# Side-chain changes in a minibinder against an SRPBCC family protein

The target is an SRPBCC family protein from Propionibacteriaceae.

Target sequence: MQIYEHTTEIAIEPERLFARLNDVDALTAYMPRHAALAESVSDAWLRVEEPDCTLSWGSDQHYPGSLDVLPTGTGHSQLVVRVSADSDVTAQLLVAVEALRTRAEESQAA

Starting binder sequence: STRVYYTSFSIERERDEEEGTVTFRYRLRINGRVFVETVRVPAEDAPEYLSEETQDEMFKRLLRRALRAQ

Backbone model:
Amino acid sequence: MQIYEHTTEIAIEPERLFARLNDVDALTAYMPRHAALAESVSDAWLRVEEPDCTLSWGSDQHYPGSLDVLPTGTGHSQLVVRVSADSDVTAQLLVAVEALRTRAEESQAA
Amino acid sequence: STRVYYTSFSIERERDEEEGTVTFRYRLRINGRVFVETVRVPAEDAPEYLSEETQDEMFKRLLRRALRAQ
């Protein structure tokens, strides 16, 4: 198991970016679910720390992950996403982070 | 503020041999509250309702409902 990390810079201030990344639709993308093919119960958790602009999540059957929004200057943020995995998920992580950027930037146009 | 969501997701099946159907209950418990999505389908369609895609769809639907109820 290894930790994979992707970082990108977004021209949105940290608290506003974090608010856009923890709305209802965004949170459904982070929350772990284990496939219940054997009709087993899958337990999971998601922690939202607004003062630190941090999300973290995990389950008894999925590898944990986290999302941090860090200030990088006036009106800008650094978005850092980390996931643990048994296989190389670098490409999947890149796609997921770019989807988050797109979601956040589309909300700004409003 | 700090918020923590603890979730538990499960699926129940019930067969009705007279009607030839299967009823699925997708259950999400989140911080002590329970949300359920129920579908009844012909038995020949039942395997689709245990696929990863359908489980993901039902989980996200229930989670979205639960988070909006906060």
């Amino acid at each position: 198991m290894q930790i994979y990390e992707h970082t990108t810079e977004i021209a949105i201030e940290p608290e506003r970016l974090f608010a856009r990344l923890n709305d209802v639709d965004a949170l459904t993308a982070y929350m772990p679910r284990h496939a219940a093919l054997a009709e087993s119960v899958s337990d999971a958790w998601l922690r939202v720390e607004e003062p630190d602009c941090t999300l973290s999540w995990g389950s008894d059957q999925h590898y944990p992950g986290s999302l941090d929004v860090l200030p990088t200057g006036t009106g800008h943020s650094q978005l850092v996403v980390r996931v643990s995995a048994d296989s190389d998920v670098t490409a999947q992580l890149l796609v997921a982070v770019e989807a988050l950027r797109t979601r956040a930037e589309e909300s700004q146009a409003a | 503020s700090t918020r923590v969501y603890y979730t538990s997701f499960s699926i129940e099946r019930e067969r009705d041999e007279e009607e030839g159907t299967v009823t699925f209950r997708y259950r999400l418990r989140i911080n002590g509250r329970v949300f359920v999505e129920t579908v009844r389908v012909p038995a020949e369609d039942a395997p689709e309702y245990l696929s990863e895609e359908t489980q993901d769809e039902m989980f996200k639907r229930l989670l979205r409902r639960a988070l909006r109820a906060q």

Every structure and binding outcome here comes from prediction, and none has been measured.

## R3N/Y5M

In the binder's first strand, Arg3 and Tyr5 make backbone hydrogen bonds and pack with target Val48 and Leu46, respectively. Arg3 also forms a salt bridge with target Glu50. The variant scores far below the starting design, and no reliable complex emerges. Both replacements retain their backbone bonding groups, so the strand pairing probably needs side-chain support.

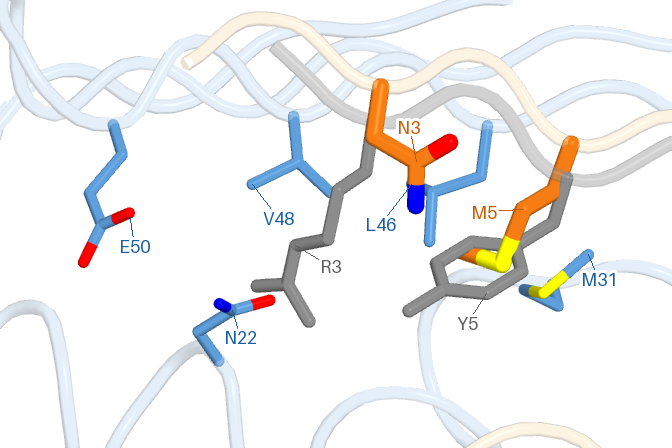
Y5M and R3N near target Leu46, Val48 and Glu50, with old side chains in gray, new ones in orange and target residues in blue. Here and below, any dashes link polar atoms that lie close in one sampled model; the text follows the consensus of the predictions, so the two can differ.

## F59Y/L63M/R68A

On the binder's second helix, Phe59 lies against target Met31, Pro32 and Arg33, Leu63 against Thr28 and Met31, and Arg68 against Val24 while pairing with Asp25. Predicted affinity falls. Tyr59 hydrogen-bonds to the Pro32 backbone and Met63 keeps leucine's partners, but Ala68 has no lasting contact. That loss may outweigh the added bond.

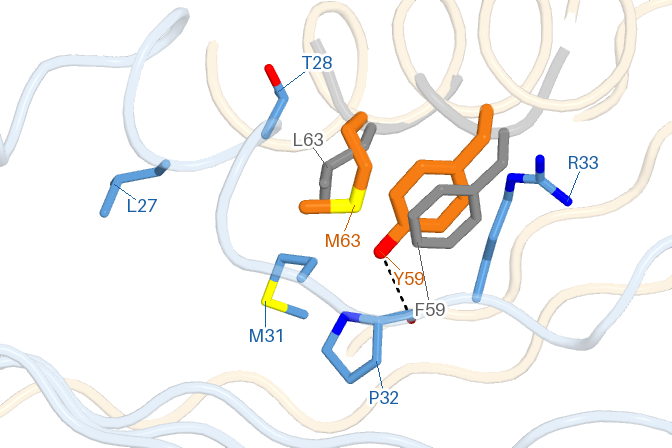
F59Y and L63M beside target Thr28, Met31, Pro32 and Arg33.

## S8L/F9Y/E52D/D56N

Binder Ser8 hydrogen-bonds to target Asp43, and Phe9 pairs with the Ser42 backbone. Phe9 also packs against target Arg33, which forms salt bridges with binder Glu52 and Asp56. The combination is predicted to be severely damaging, leaving the binder's placement uncertain. Shortening one acid and neutralizing the other could loosen the hold on Arg33, although the strand changes may matter as much.

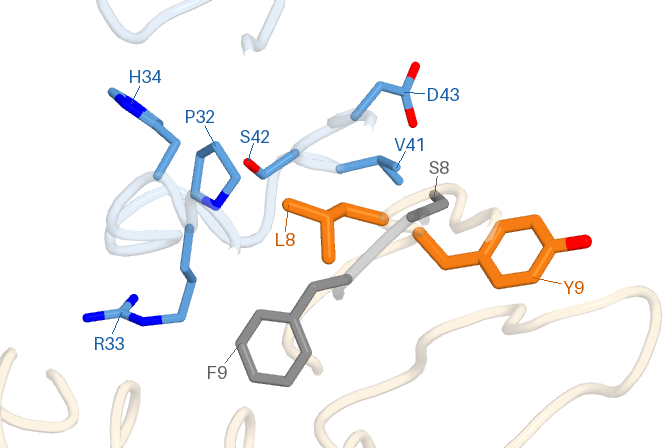
F9Y and S8L, overlaid on the earlier pose, near target Arg33, Ser42 and Asp43.

## Y5K/F9M/L63F

Binder Tyr5, Phe9 and Leu63 rest on target Leu46, Arg33 and the Thr28–Met31 surface, respectively. Predicted affinity drops sharply, and no convincing pose is found. Two rings leave the strand while a bulky one enters the helix, so both lost packing and crowding are possible causes.

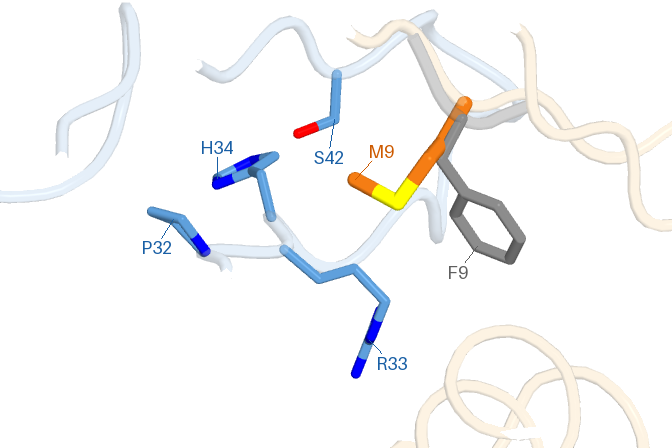
F9M, overlaid on the earlier pose, near target Pro32, Arg33, His34 and Ser42.

## T2E/R13M

Binder Thr2 only grazes target Arg47, Val48 and Glu49, and binder Arg13 has no persistent partner. This pair is predicted to impair binding. Glu2 gains a salt bridge with Arg47 but also approaches the like-charged Glu49, while Met13 remains unengaged. Repulsion may offset the new ion pair. The starting design is still the current lead.

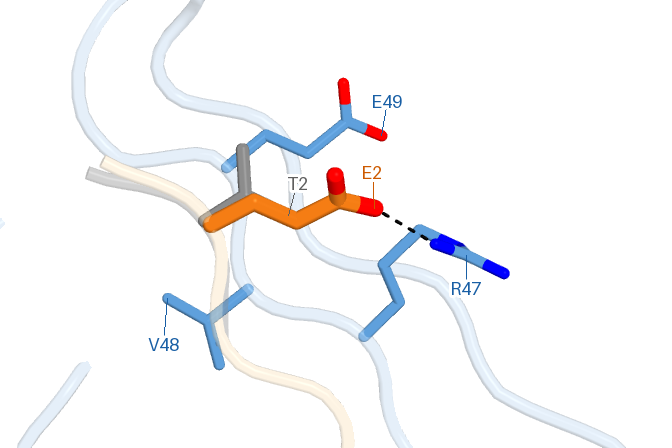
T2E beside target Arg47, Val48 and Glu49.

## Y6R/K60V

Tyr6 on the binder strand packs against target Trp45, whereas Lys60 on the helix hardly reaches Thr28. The variant scores above the current lead, and both changes are carried forward. Arg6 gives up the Trp45 contact and sits near the positive target Arg47, while Val60 remains peripheral, so neither residue's contacts explain the gain. Binder Thr7, Phe9 and Phe59 now meet target His34, suggesting an indirect adjustment of the fit.

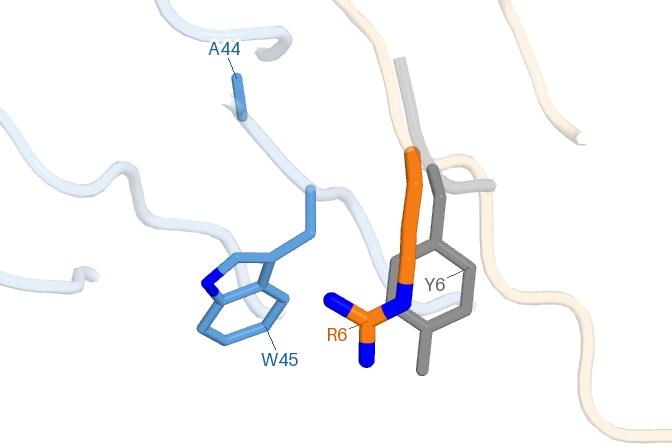
Y6R next to target Ala44 and Trp45.

## D56Q/V60E/L63I/L67F

Along the binder helix, Asp56 pairs with target Arg33, Val60 skims Thr28 and Arg33, Leu63 covers Thr28 and Met31, and Leu67 covers Val24 and Leu27. Together the changes lower predicted affinity. Ile63 and Phe67 retain their predecessors' partners, and Glu60 stays marginal. Gln56 still touches Arg33 but cannot form a salt bridge, a plausible contributor to the decline.

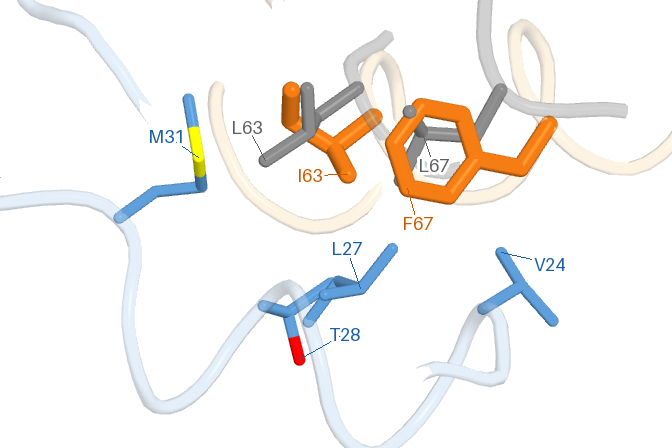
L67F and L63I against target Val24, Leu27, Thr28 and Met31.

## F59W/R68V

Binder Phe59 spans target Met31, Arg33 and His34, while Arg68 engages Val24 and Asp25. The variant scores below the current lead. Trp59 keeps only Met31, and Val68 makes no consistent contact. The larger ring seems to fit the target loop less well, and valine is probably too short to reach from position 68.

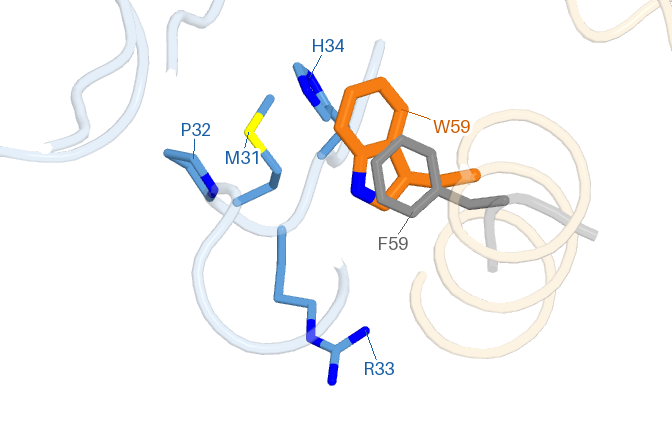
F59W near target Met31, Pro32, Arg33 and His34.

## Y5I/R27N/F59A/L67R

Binder Tyr5 packs on target Leu46, Phe59 on the Met31 loop, and Leu67 on Val24 and Leu27. Binder Arg27, in the second strand, has no regular target contact. These changes are predicted to impair binding severely, and the complex cannot be placed with confidence. Removing two rings and putting a charge against nonpolar residues likely disrupts the hydrophobic contact surface.

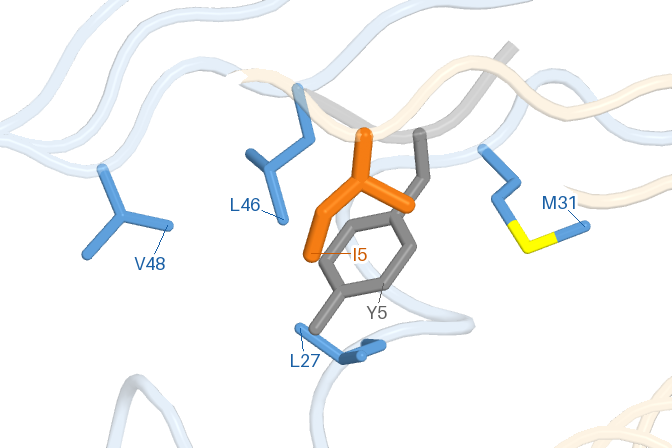
Y5I near target Leu27, Met31, Leu46 and Val48.

## T2L/R64Y

Binder Thr2 brushes the target strand from Arg47 to Glu49, and Arg64 forms a salt bridge with target Asp25. Predicted affinity falls steeply, with no dependable binding geometry. Tyrosine cannot supply the positive charge that complements Asp25, which makes R64Y the likelier cause, though it is not tested alone.

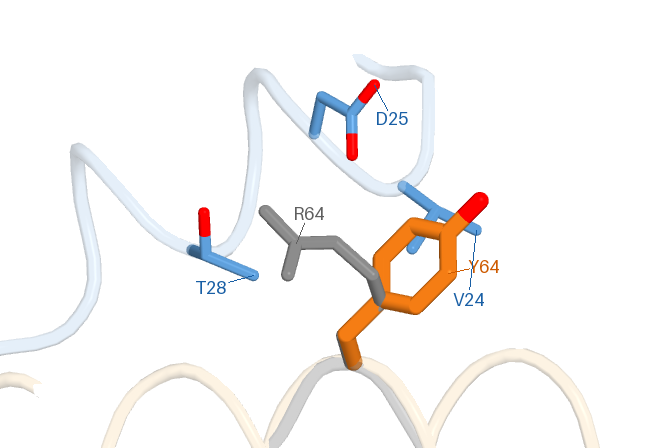
R64Y, overlaid on the earlier pose, near target Val24, Asp25 and Thr28.

## T2I/T7F/L63A/R68Y

Binder Thr2 is marginal, while Thr7 touches target Met31 and hydrogen-bonds to His34 and the Ala44 backbone. Leu63 meets target Thr28 and Met31, and Arg68 meets Val24 and Asp25. The set is predicted to be advantageous and becomes the current lead.

Phe7 preserves the backbone bond and packs against Met31, Pro32, Ala44 and Trp45, a largely nonpolar patch well suited to a ring. Ala63 keeps leucine's partners and may leave room for that ring, since both touch Met31. Ile2 packs on target Glu49, and Tyr68 holds Val24 without the salt bridge, suggesting that reach matters more than charge there. The credit cannot be divided among the four.

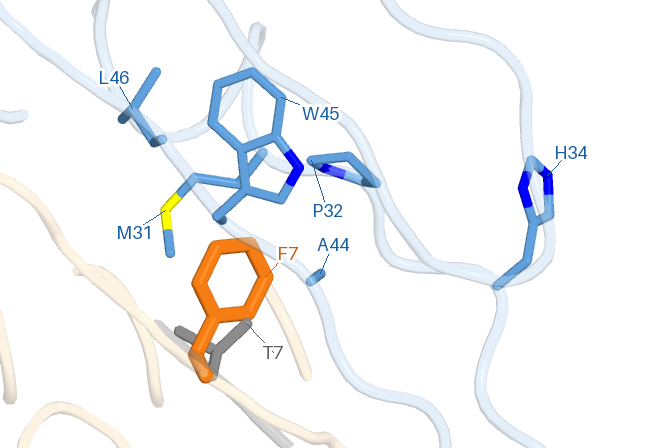
T7F among target Met31, Pro32, Ala44 and Trp45.

## I2V/F7M/Q55W/A63N

Binder Ile2 contacts target Glu49, Phe7 occupies the patch between Met31 and Trp45, Gln55 grazes Leu37, and Ala63 sits against Thr28 and Met31. The variant scores far below the current lead. Val2 adds contact with Arg47 and Trp55 packs on Leu37, but Met7 loses Pro32 and Asn63 loses Thr28. A flexible chain at 7 and a polar amide at 63 may fit poorly around Met31, at a cost the outlying gains do not repay.

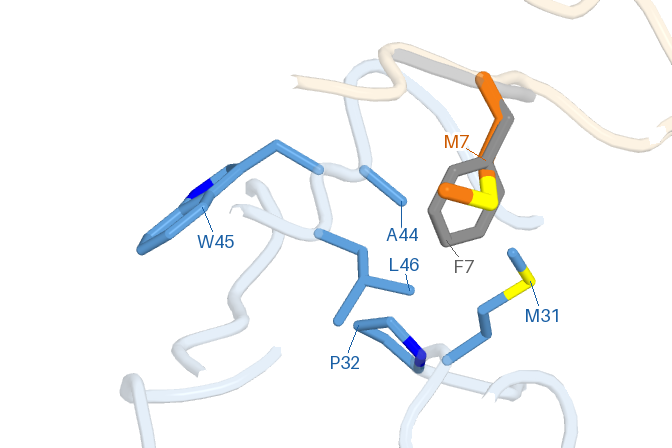
F7M among target Met31, Pro32, Ala44 and Trp45.

## I2F/F9Y/D56S/F59L

In the current lead, Ile2 rests on target Glu49 and Phe9 only just reaches Ala36. Binder Asp56 pairs with target Arg33, and Phe59 packs against Arg33 and Met31. The changes are predicted to be highly damaging, and no clear pose results. Losing both the acid and the ring that hold Arg33 is one reasonable explanation.

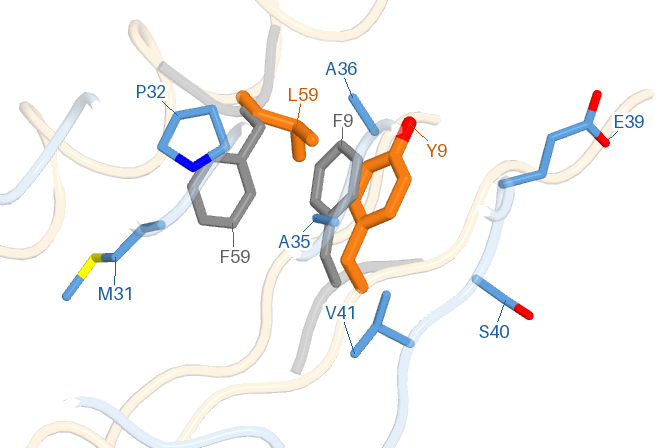
F9Y and F59L near target Met31, Pro32, Ala36 and Val41.

## Y5E/F7E/S8Y/D56Y

Binder Tyr5 and Phe7 cover target Leu46 and the neighboring Met31 patch, Ser8 lies loosely along Val41 to Asp43, and Asp56 pairs with Arg33. Predicted affinity plunges, and the binder finds no reliable position. Burying two carboxylates against nonpolar groups would carry a heavy desolvation cost, and Tyr56 cannot replace the ion pair.

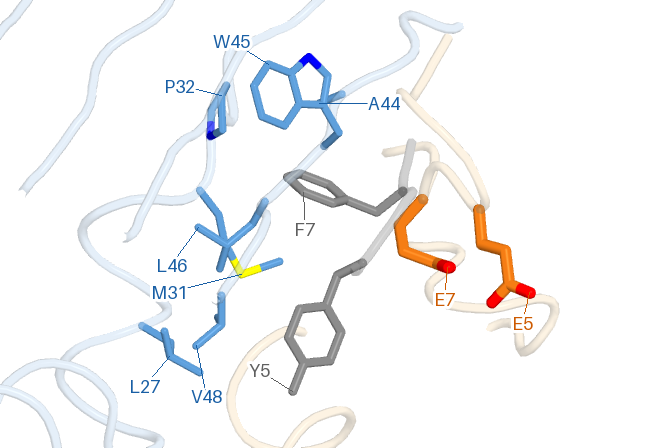
F7E and Y5E, overlaid on the earlier pose, near target Met31, Trp45 and Leu46.

## V4A/R64E

Binder Val4 packs against target Arg47, and Arg64 pairs with Asp25. This variant scores well below the current lead, a large loss. Ala4 scarcely reaches the target, and Glu64 places a negative charge near Asp25. Binder Ala63 also loses Met31 and Tyr68 loses Val24, consistent with repulsion displacing this end of the helix.

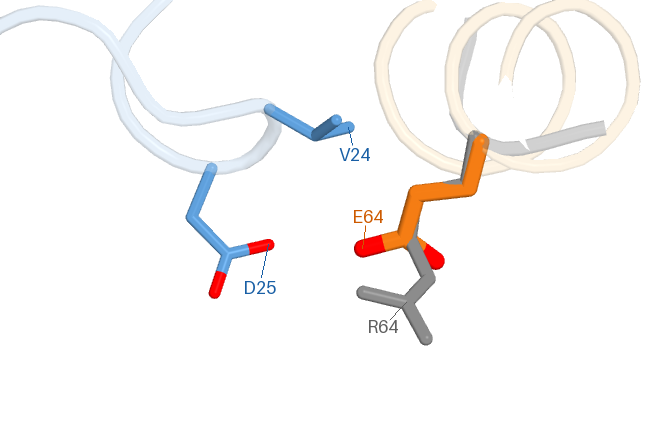
R64E near target Val24 and Asp25, with the old binder overlaid on the new pose.

## I30L/R33E/E52P

Ile30, in the binder's second strand, lightly touches target Met31. The binder's own Arg33, in its third strand, has no stable target contact, nor at this stage does Glu52 in its second helix. The changes are predicted to improve binding, and all three enter the current lead. None of the new residues gains a partner, although binder Tyr5 now also packs on target Leu27. The contacts explain little, and the benefit may come through the binder's own fold.

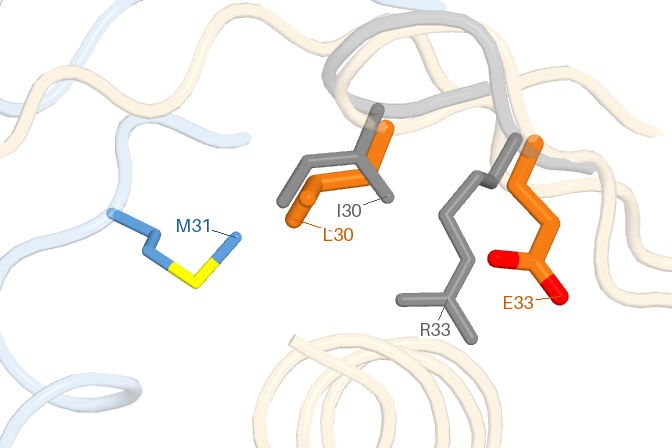
I30L and R33E in the binder, with target Met31.

## I2V/S8N/F9M/L67F

Binder Ile2 touches target Glu49, Ser8 skims Val41 to Asp43, Phe9 pairs with the Val41 backbone, and Leu67 packs on Val24 and Leu27. Predicted affinity falls markedly. Val2 keeps Glu49, Asn8 hydrogen-bonds to Asp43, and Met9 pairs with Ser42 instead. Phe67 leaves Val24 for Leu27, Thr28, Met31 and Leu46, while binder Phe59 loses Met31 and Arg33. The new contacts appear to come at the expense of the helix's seating on the target loop.

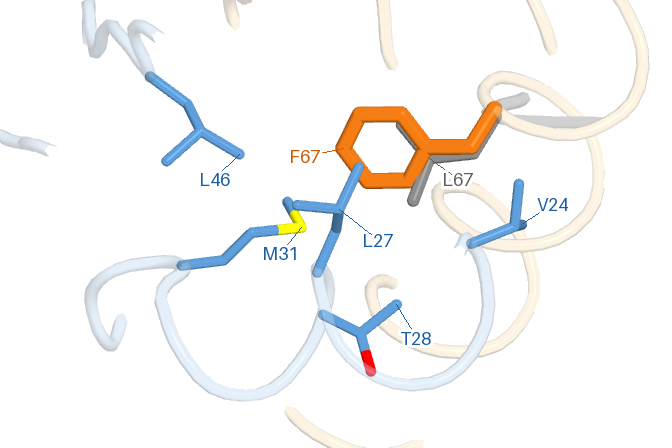
L67F among target Val24, Leu27, Thr28, Met31 and Leu46.

## The resulting design

The best design combines Y6R/K60V, T2I/T7F/L63A/R68Y and I30L/R33E/E52P. It scores far above the starting design, with a confidently predicted interface.

Final binder sequence: SIRVYRFSFSIERERDEEEGTVTFRYRLRLNGEVFVETVRVPAEDAPEYLSPETQDEMFVRLARRALYAQ

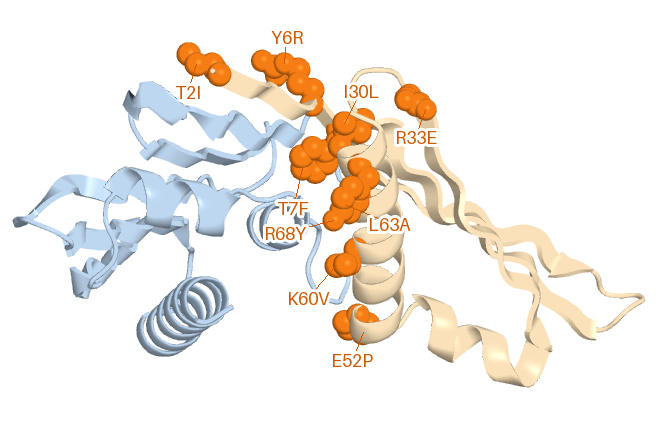
The final complex, with the target in pale blue, the binder in pale orange and side chains that differ from the start as orange spheres.

## What the target wants from a binder

The predictions favor a binder strand that pairs with the target backbone at Val41, Ala44, Leu46, Val48 and Glu50, supported by suitable side chains. Arg3 complements target Glu50, Tyr5 covers Leu27 and Leu46, and Phe7 packs among Met31, Pro32, Ala44 and Trp45. Phe9 touches little, yet every variant replacing it scores far lower.

On the binder helix, they favor Phe59 against target Met31 and Arg33, a small Ala63 when Phe7 is present, and Leu67 against Val24 and Leu27. Position 68 suits a long side chain, such as tyrosine, which in the final model touches Val24 and hydrogen-bonds to Asp25. Charge pairs flank this nonpolar center: binder Asp56 with target Arg33, and binder Arg64 with target Asp25.

The predictions disfavor charges on the nonpolar center, acids beside target Asp25 or Glu49, loss of those flanking charge pairs, and larger side chains at 59 or 67. Because every variant combines changes, these preferences are inferences from the series as a whole.